# Substitutions in a nanobody against a DUF386 domain-containing protein

The starting design is a 124-residue nanobody (VHH) that sits against the strands of a DUF386 domain-containing protein from Negativicutes, using CDR2, CDR3 and nearby framework residues.

Target sequence: MIYGNIHQQETYEFLPAAIRRCLTFARTPEFAALATGSHPIEGKECFVNIASYTTKPEAECSWEAHKDYLDIHILSEGSEYIDIAFLENMKLGAYHKDSDYQEVTGKSQARVLLQPGDFLICFPEDGHKPGIAAETPAPLKKGIFKVRI

Starting design: QVQLVESGGGLVQAGGSLKVSCAASGRTSSGLDFAWFRQAPGKEREFVSGISRNHMEFYADSVKGRFTISRDNTKNTVSLQMDSLKPEDTAVYYCAAKKFSPQFFADEDDADYWGQGTQVTVSS

Predicted structure:
Amino acid sequence: MIYGNIHQQETYEFLPAAIRRCLTFARTPEFAALATGSHPIEGKECFVNIASYTTKPEAECSWEAHKDYLDIHILSEGSEYIDIAFLENMKLGAYHKDSDYQEVTGKSQARVLLQPGDFLICFPEDGHKPGIAAETPAPLKKGIFKVRI
Amino acid sequence: QVQLVESGGGLVQAGGSLKVSCAASGRTSSGLDFAWFRQAPGKEREFVSGISRNHMEFYADSVKGRFTISRDNTKNTVSLQMDSLKPEDTAVYYCAAKKFSPQFFADEDDADYWGQGTQVTVSS
């Protein structure tokens, strides 16, 4: 997992080209203007899900992980905590192949705050629990980039 | 085969609240993503709100902060709580479902199943 900010471009030049293209697109006004829903960038190899929702208490949020795609969570408006843990320390439930969704349970190892422009990259070994209210439930908008591995 | 049946539509005054519900039944009803779409007279059908199988909720900008989607996986039901209703919310509300995928369900062309719709009318 990699926690950073989209405006620190030189810091992240070591990342694979597919990820760098997502970070570059996230800096554009076109990204900020995207409507809620799924938007292709490179067919099914790379797309972004635009989500707008209200954050919740940690106990109401769910752990997840993915096998076929990595996630890049990039906040546009509002804030959230995302809890993180390595999957080797977690209990795995059902895997839903059609949605690339791994059910996960276990203890958090760390928590990150995402504010506008912040990102979190989650690889297949990275369990994450997004949507956690930083103080009280509040609205946010974010992109969740999916890059096929 | 999946069948979707909406309920809870009706007439409400502006500023009021209404809850619509959608019951999913059938052999493959588990593992679906759900969305609400609406169609006002003389307009194209538009996305309102969606909820994935893993409880990720998302909303059109026109309803964000006023509408709340939820799902009960034990009853295979999806609900839309509509608060602070406006006359422009008047429409037939359709429940839709698709087989879940990594892509969020907000495009009506991705729907595998449709309900018959329920009328919501908001008077001034």

Numbering is sequential along each chain and follows no antibody scheme. In CDR2, binder R53 and N54 meet target H96 and Y101, binder M56 and Y59 rest on target Y53, and binder E57 forms a salt bridge with target K56. Binder F47, F58 and Y59 gather around target T36, while binder K64 pairs with target E77. In CDR3, binder F100 lies against target D98 and S99, and the backbones of binder P102 and F104 hydrogen-bond to target N49.

Every structure and binding effect described here is computed, not measured. Each mutant is compared with its parent, the best design up to that point.

## 1. F58D

Binder F58, in CDR2, rests against target loop residue T36. Following F58D, the target is predicted to be bound less well than by the parent. The mutant cannot be placed reliably, so its contacts are unknown. Aspartate probably gives up useful ring packing and is costly to strip of water.

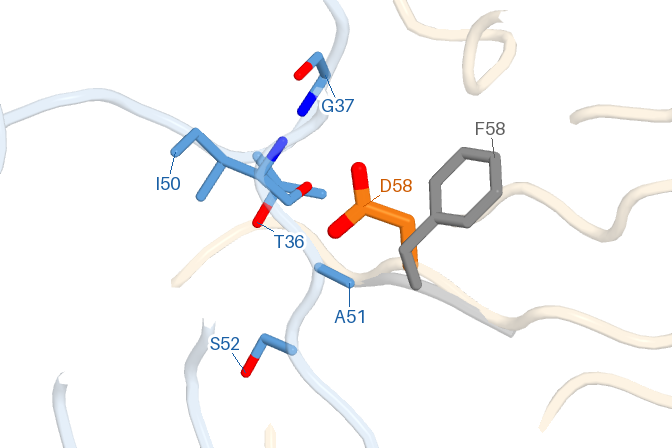
F58D laid onto the parent's pose near target T36, A51 and S52, with the old side chain gray, the new one orange and target residues blue. In every panel, a dashed line is a polar contact in that particular model; the text follows the consensus of the predictions, so the two can differ.

## 2. S101R

Binder S101, in CDR3, only grazes target helix residues D98 and S99. Adding S101R to the binder should make binding weaker. No dependable pose emerges. Although arginine could in principle pair with target D98, its bulk may not fit here.

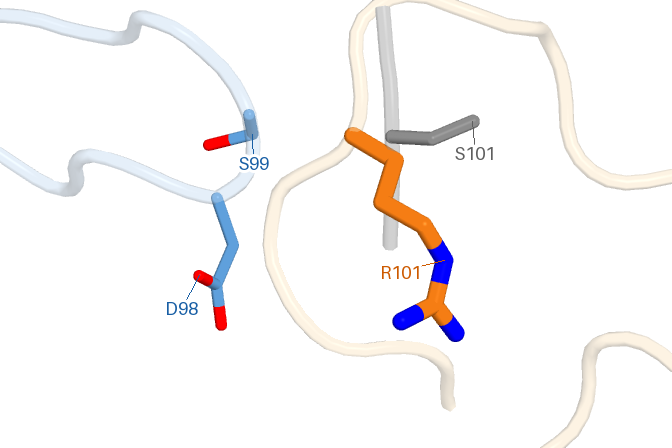
S101R beside target D98 and S99.

## 3. N54Y

Binder N54, in CDR2, lies against target Y101. The predicted affinity conferred by N54Y trails that of the parent. The mutant's placement is uncertain, but a large ring may be hard to accommodate where a compact amide sits.

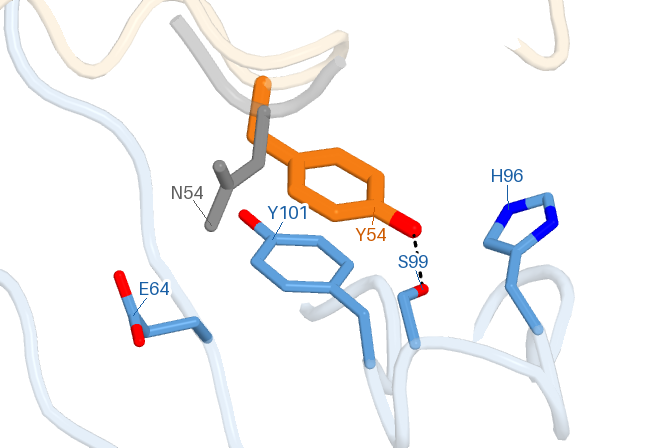
N54Y with target E64, H96, S99 and Y101.

## 4. F58Y

Consider F58Y, which adds a hydroxyl to the binder ring touching target T36. Relative to the parent, computed affinity is greatly raised, and this mutant becomes the parent. Tyrosine keeps the contact, and binder K64 gains packing against target S52. The hydroxyl may suit these partly polar surroundings, though the contacts do not explain so large a gain.

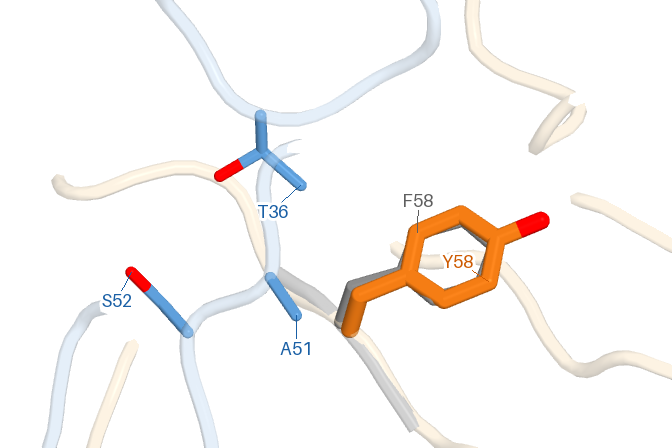
F58Y with target T36, A51 and S52.

## 5. A106V

Binder A106, in CDR3, makes glancing contact with target T36 and G37. The modelled grip of the A106V mutant loosens sharply. Its binding mode is unresolved. A branched side chain may keep the loop from approaching the target as closely as alanine allows.

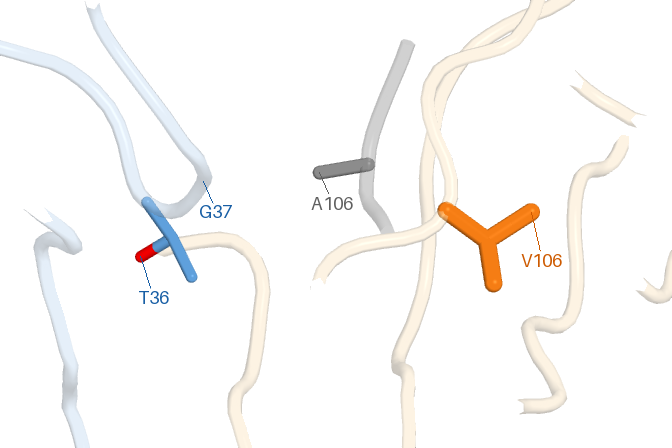
A106V laid onto the parent's pose beside target T36 and G37.

## 6. F104T

Binder F104, in CDR3, covers target G37, N49, I50 and A51. Following F104T, the target is expected to be bound far less well than by the parent. No reliable complex results. Threonine is probably too short and polar to cover this strand surface.

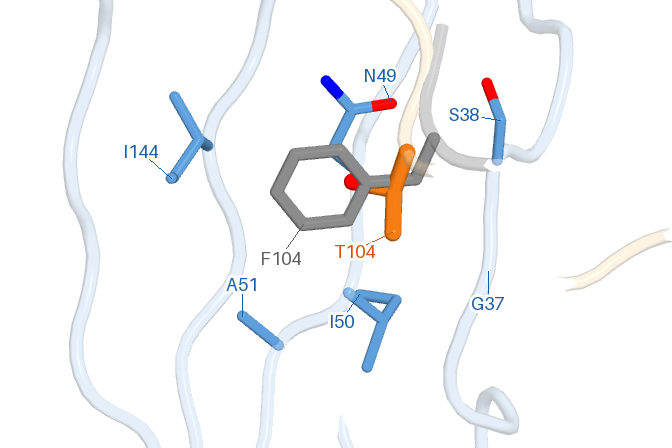
F104T with target G37, N49, I50 and A51.

## 7. Y58R and S101Y

Binder Y58 contacts target T36, while binder S101 brushes target D98 and S99. Adding Y58R and S101Y together should make binding much weaker. The pose is uncertain, and the effects cannot be separated. Loss of the ring at 58 and added bulk at 101 are both plausible causes.

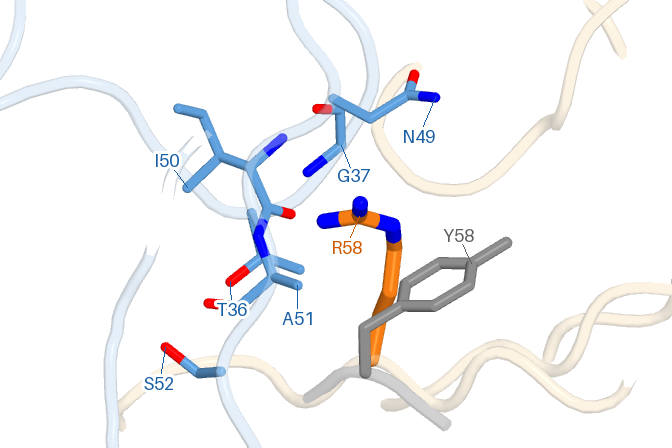
Y58R laid onto the parent's pose near target T36, A51 and S52.

## 8. R53M and F104L

Binder R53 hydrogen-bonds to target H96 and lies against it and target Y101; binder F104 covers target G37 and N49 through A51. The predicted affinity conferred by R53M with F104L exceeds that of the parent, and both are carried forward.

Methionine retains only the packing against target H96. Leucine keeps the backbone hydrogen bond and the packing, except with target I50, and binder D61 gains a hydrogen bond to target S52. Aliphatic side chains appear adequate at both sites, but neither substitution can be credited alone.

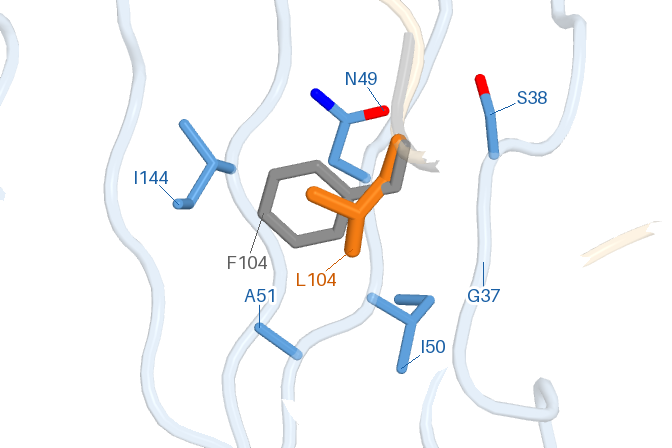
F104L with target G37, N49, I50 and A51.

## 9. Q103R

Consider Q103R, at a CDR3 position lying across target S38 and F47. Predicted affinity is neither raised nor lowered, so the parent is kept. Arginine touches the same residues, suggesting that the methylene stem common to both side chains matters more than the tip.

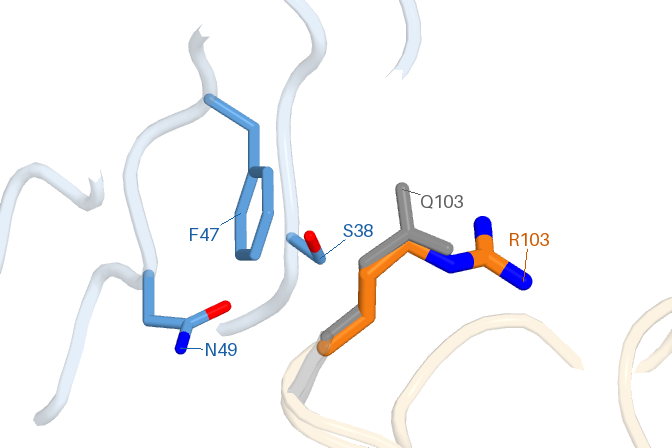
Q103R with target S38, F47 and N49.

## 10. N54R

Binder N54 still rests against target Y101. The computed grip of the N54R mutant loosens. Arginine nevertheless keeps that contact, reaches target H96 and forms a salt bridge with target E103, so the contacts do not explain the loss. As with tyrosine, accommodating a larger residue may cost more than it returns.

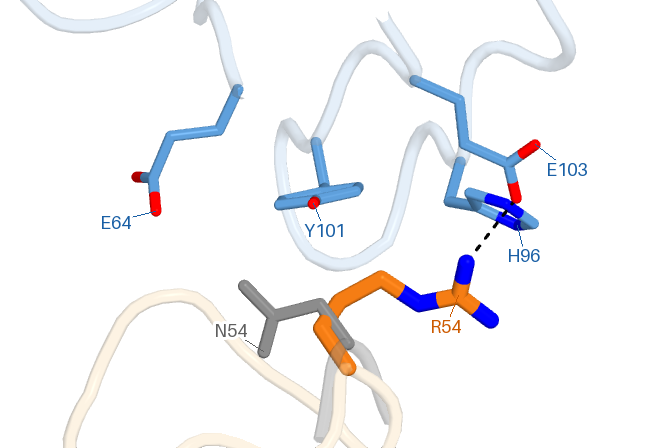
N54R with target H96, Y101 and E103.

## 11. P102G

Binder P102, in CDR3, nestles against target F47, Y69 and S99. Following P102G, the target is predicted to be bound much less well. The backbone hydrogen bond to target N49 survives, but the packing disappears, as does the bond from binder D61 to target S52. Glycine probably leaves a gap and makes the loop more flexible.

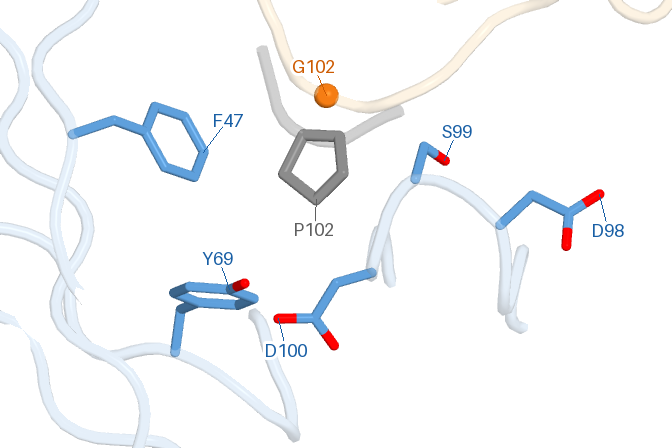
P102G with target F47, Y69 and S99.

## 12. F100I and P102R

Binder F100 lies on target D98 and S99, and binder P102 on target F47, Y69 and S99. Adding F100I and P102R should leave binding about the same, and neither is retained.

Isoleucine touches only target D98. Arginine keeps proline's contacts and adds packing with target D100, a salt bridge to target D68 and a hydrogen bond to the backbone of target K97. Lost rigidity or the change at 100 may offset these additions.

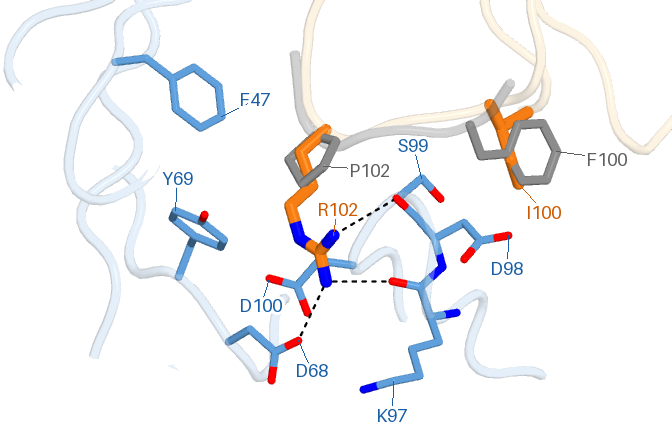
P102R and F100I with target D68, Y69, K97, D98 and D100.

## 13. P102E and L104I

Binder P102 meets target F47, Y69 and S99, while binder L104 meets target G37, N49 and A51. The modelled affinity conferred by P102E with L104I falls far behind that of the parent.

The backbone hydrogen bonds persist, but glutamate loses contact with target S99 and isoleucine with target A51. Repulsion from target D68 and D100 could contribute, as could branching close to the backbone, which isoleucine shares with threonine.

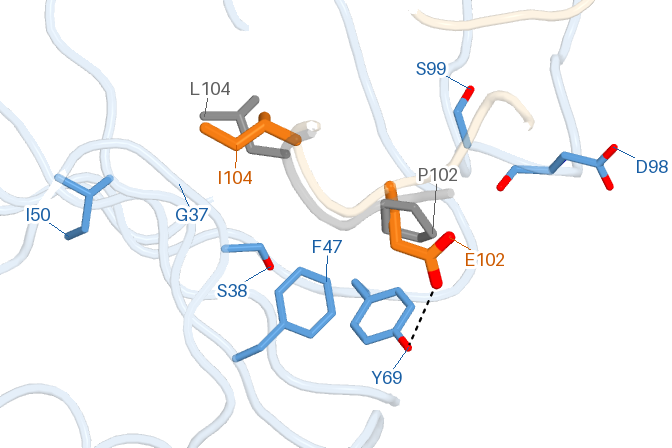
P102E and L104I with target G37, F47, Y69 and S99.

## 14. S101N

Consider S101N, a modest enlargement of the binder serine that skims target D98 and S99. Relative to the parent, expected affinity is lowered. Asparagine's contact is equally marginal and offers no explanation, although the result agrees with a size limit at this position.

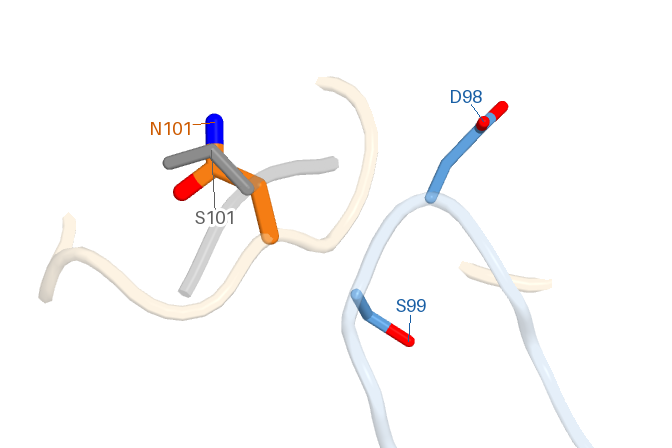
S101N beside target D98 and S99.

## 15. F100A

The ring of binder F100 lies against target D98 and S99. The predicted grip of the F100A mutant tightens greatly, and it becomes the parent.

Alanine scarcely reaches either residue, and binder P102 loses contact with target F47, but binder K99 now forms a salt bridge with target D98. Removing bulk may let these charges approach, which the larger isoleucine in mutant 12 apparently does not allow.

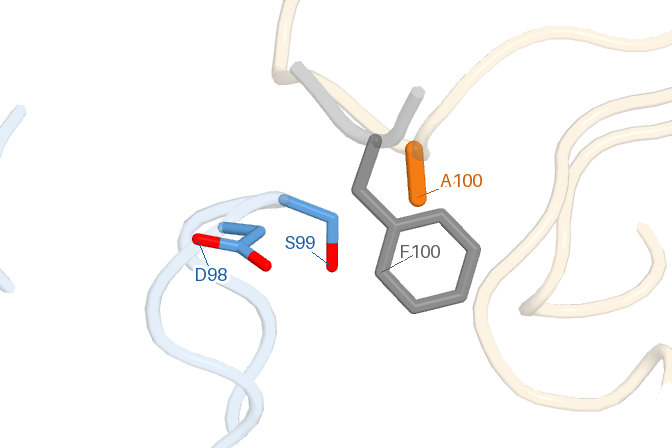
F100A beside target D98 and S99.

## 16. Y59M

Binder Y59, in CDR2, hydrogen-bonds through its backbone to target T36 and the backbone of target S52, and leans on target Y53. Following Y59M, the target should be bound about as well as by the parent, which is kept. The hydrogen bonds remain, contact with target Y53 is lost, and binder K64 gains contact with target S52. The backbone seems to matter most here.

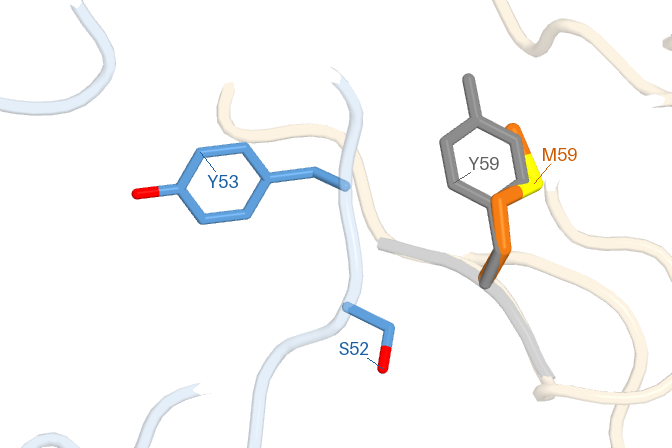
Y59M with target S52 and Y53.

## 17. S101A

Binder S101 remains at the fringe of target D98 and S99. Adding S101A should make little difference to binding, and serine stays. Alanine touches just as lightly. Binder K64 exchanges its salt bridge with target E77 for packing against target S52, and binder P102 regains target F47. Small size, more than the hydroxyl, appears to be what position 101 needs.

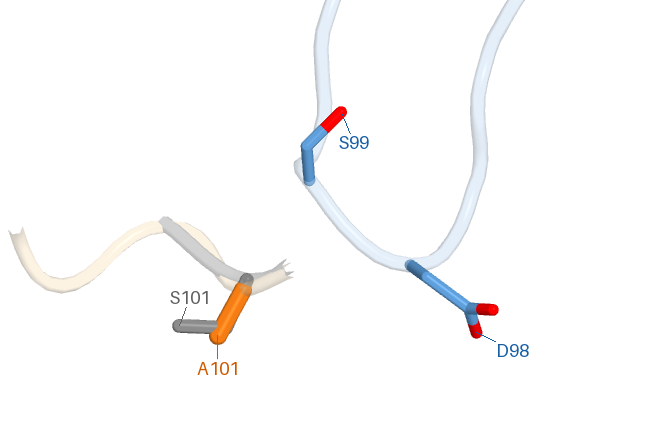
S101A beside target D98 and S99.

## 18. Y59R

Binder Y59 combines backbone bonds to target T36 and S52 with packing against target Y53. The computed affinity conferred by Y59R roughly equals that of the parent, which is kept. Arginine preserves these contacts, packs against target S52 and hydrogen-bonds to target T54, while binder D61 loses its bond to target S52. This tolerance again suggests a mainly backbone role.

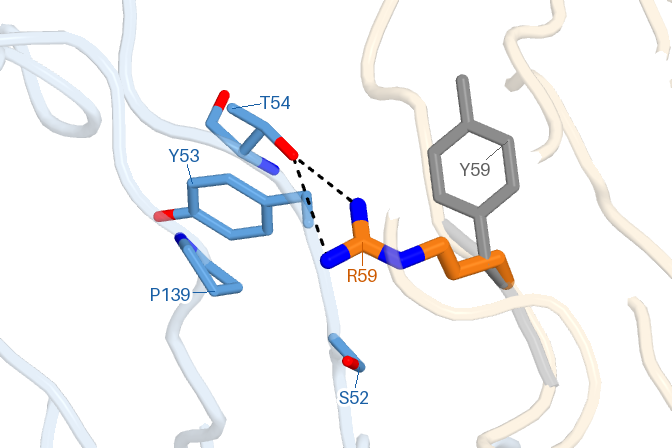
Y59R with target S52, Y53, T54 and P139.

## The final design and what the target favors

The best design carries R53M, F58Y, F100A and F104L. Its interface is modelled with confidence, and it is predicted to bind far better than the starting design.

Final design: QVQLVESGGGLVQAGGSLKVSCAASGRTSSGLDFAWFRQAPGKEREFVSGISMNHMEYYADSVKGRFTISRDNTKNTVSLQMDSLKPEDTAVYYCAAKKASPQLFADEDDADYWGQGTQVTVSS

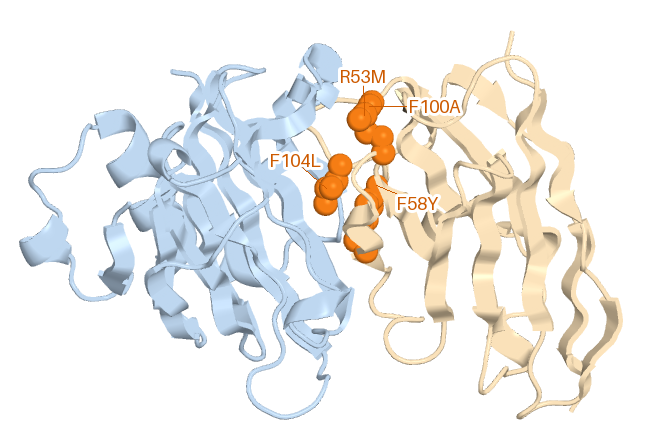
The final complex, with the target pale blue, the binder pale orange and the side chains that differ from the start as orange spheres.

The predictions favor a binder anchored by backbone hydrogen bonds, from position 59 to target T36 and S52 and from positions 102 and 104 to target N49. Around these anchors, they favor tyrosine at binder 58 against target T36 and A51, and a sizeable hydrophobic residue such as leucine at 104. Binder 102 appears to need a side chain that reaches target Y69 and S99: proline serves, as does arginine when paired with F100I.

Near target D98, the predictions favor small residues, alanine at binder 100 and serine or alanine at 101, with binder K99 supplying the complementary charge. Methionine at binder 53, assessed only alongside F104L, suits target H96. Binder 59 tolerates methionine or arginine, and 103 tolerates arginine.

The predictions argue against charged replacements at binder 58, enlargement at 54, 101 or 106, glycine at 102, threonine at 104, and the combination of P102E with L104I. On this surface, additional contacts alone do not ensure tighter predicted binding.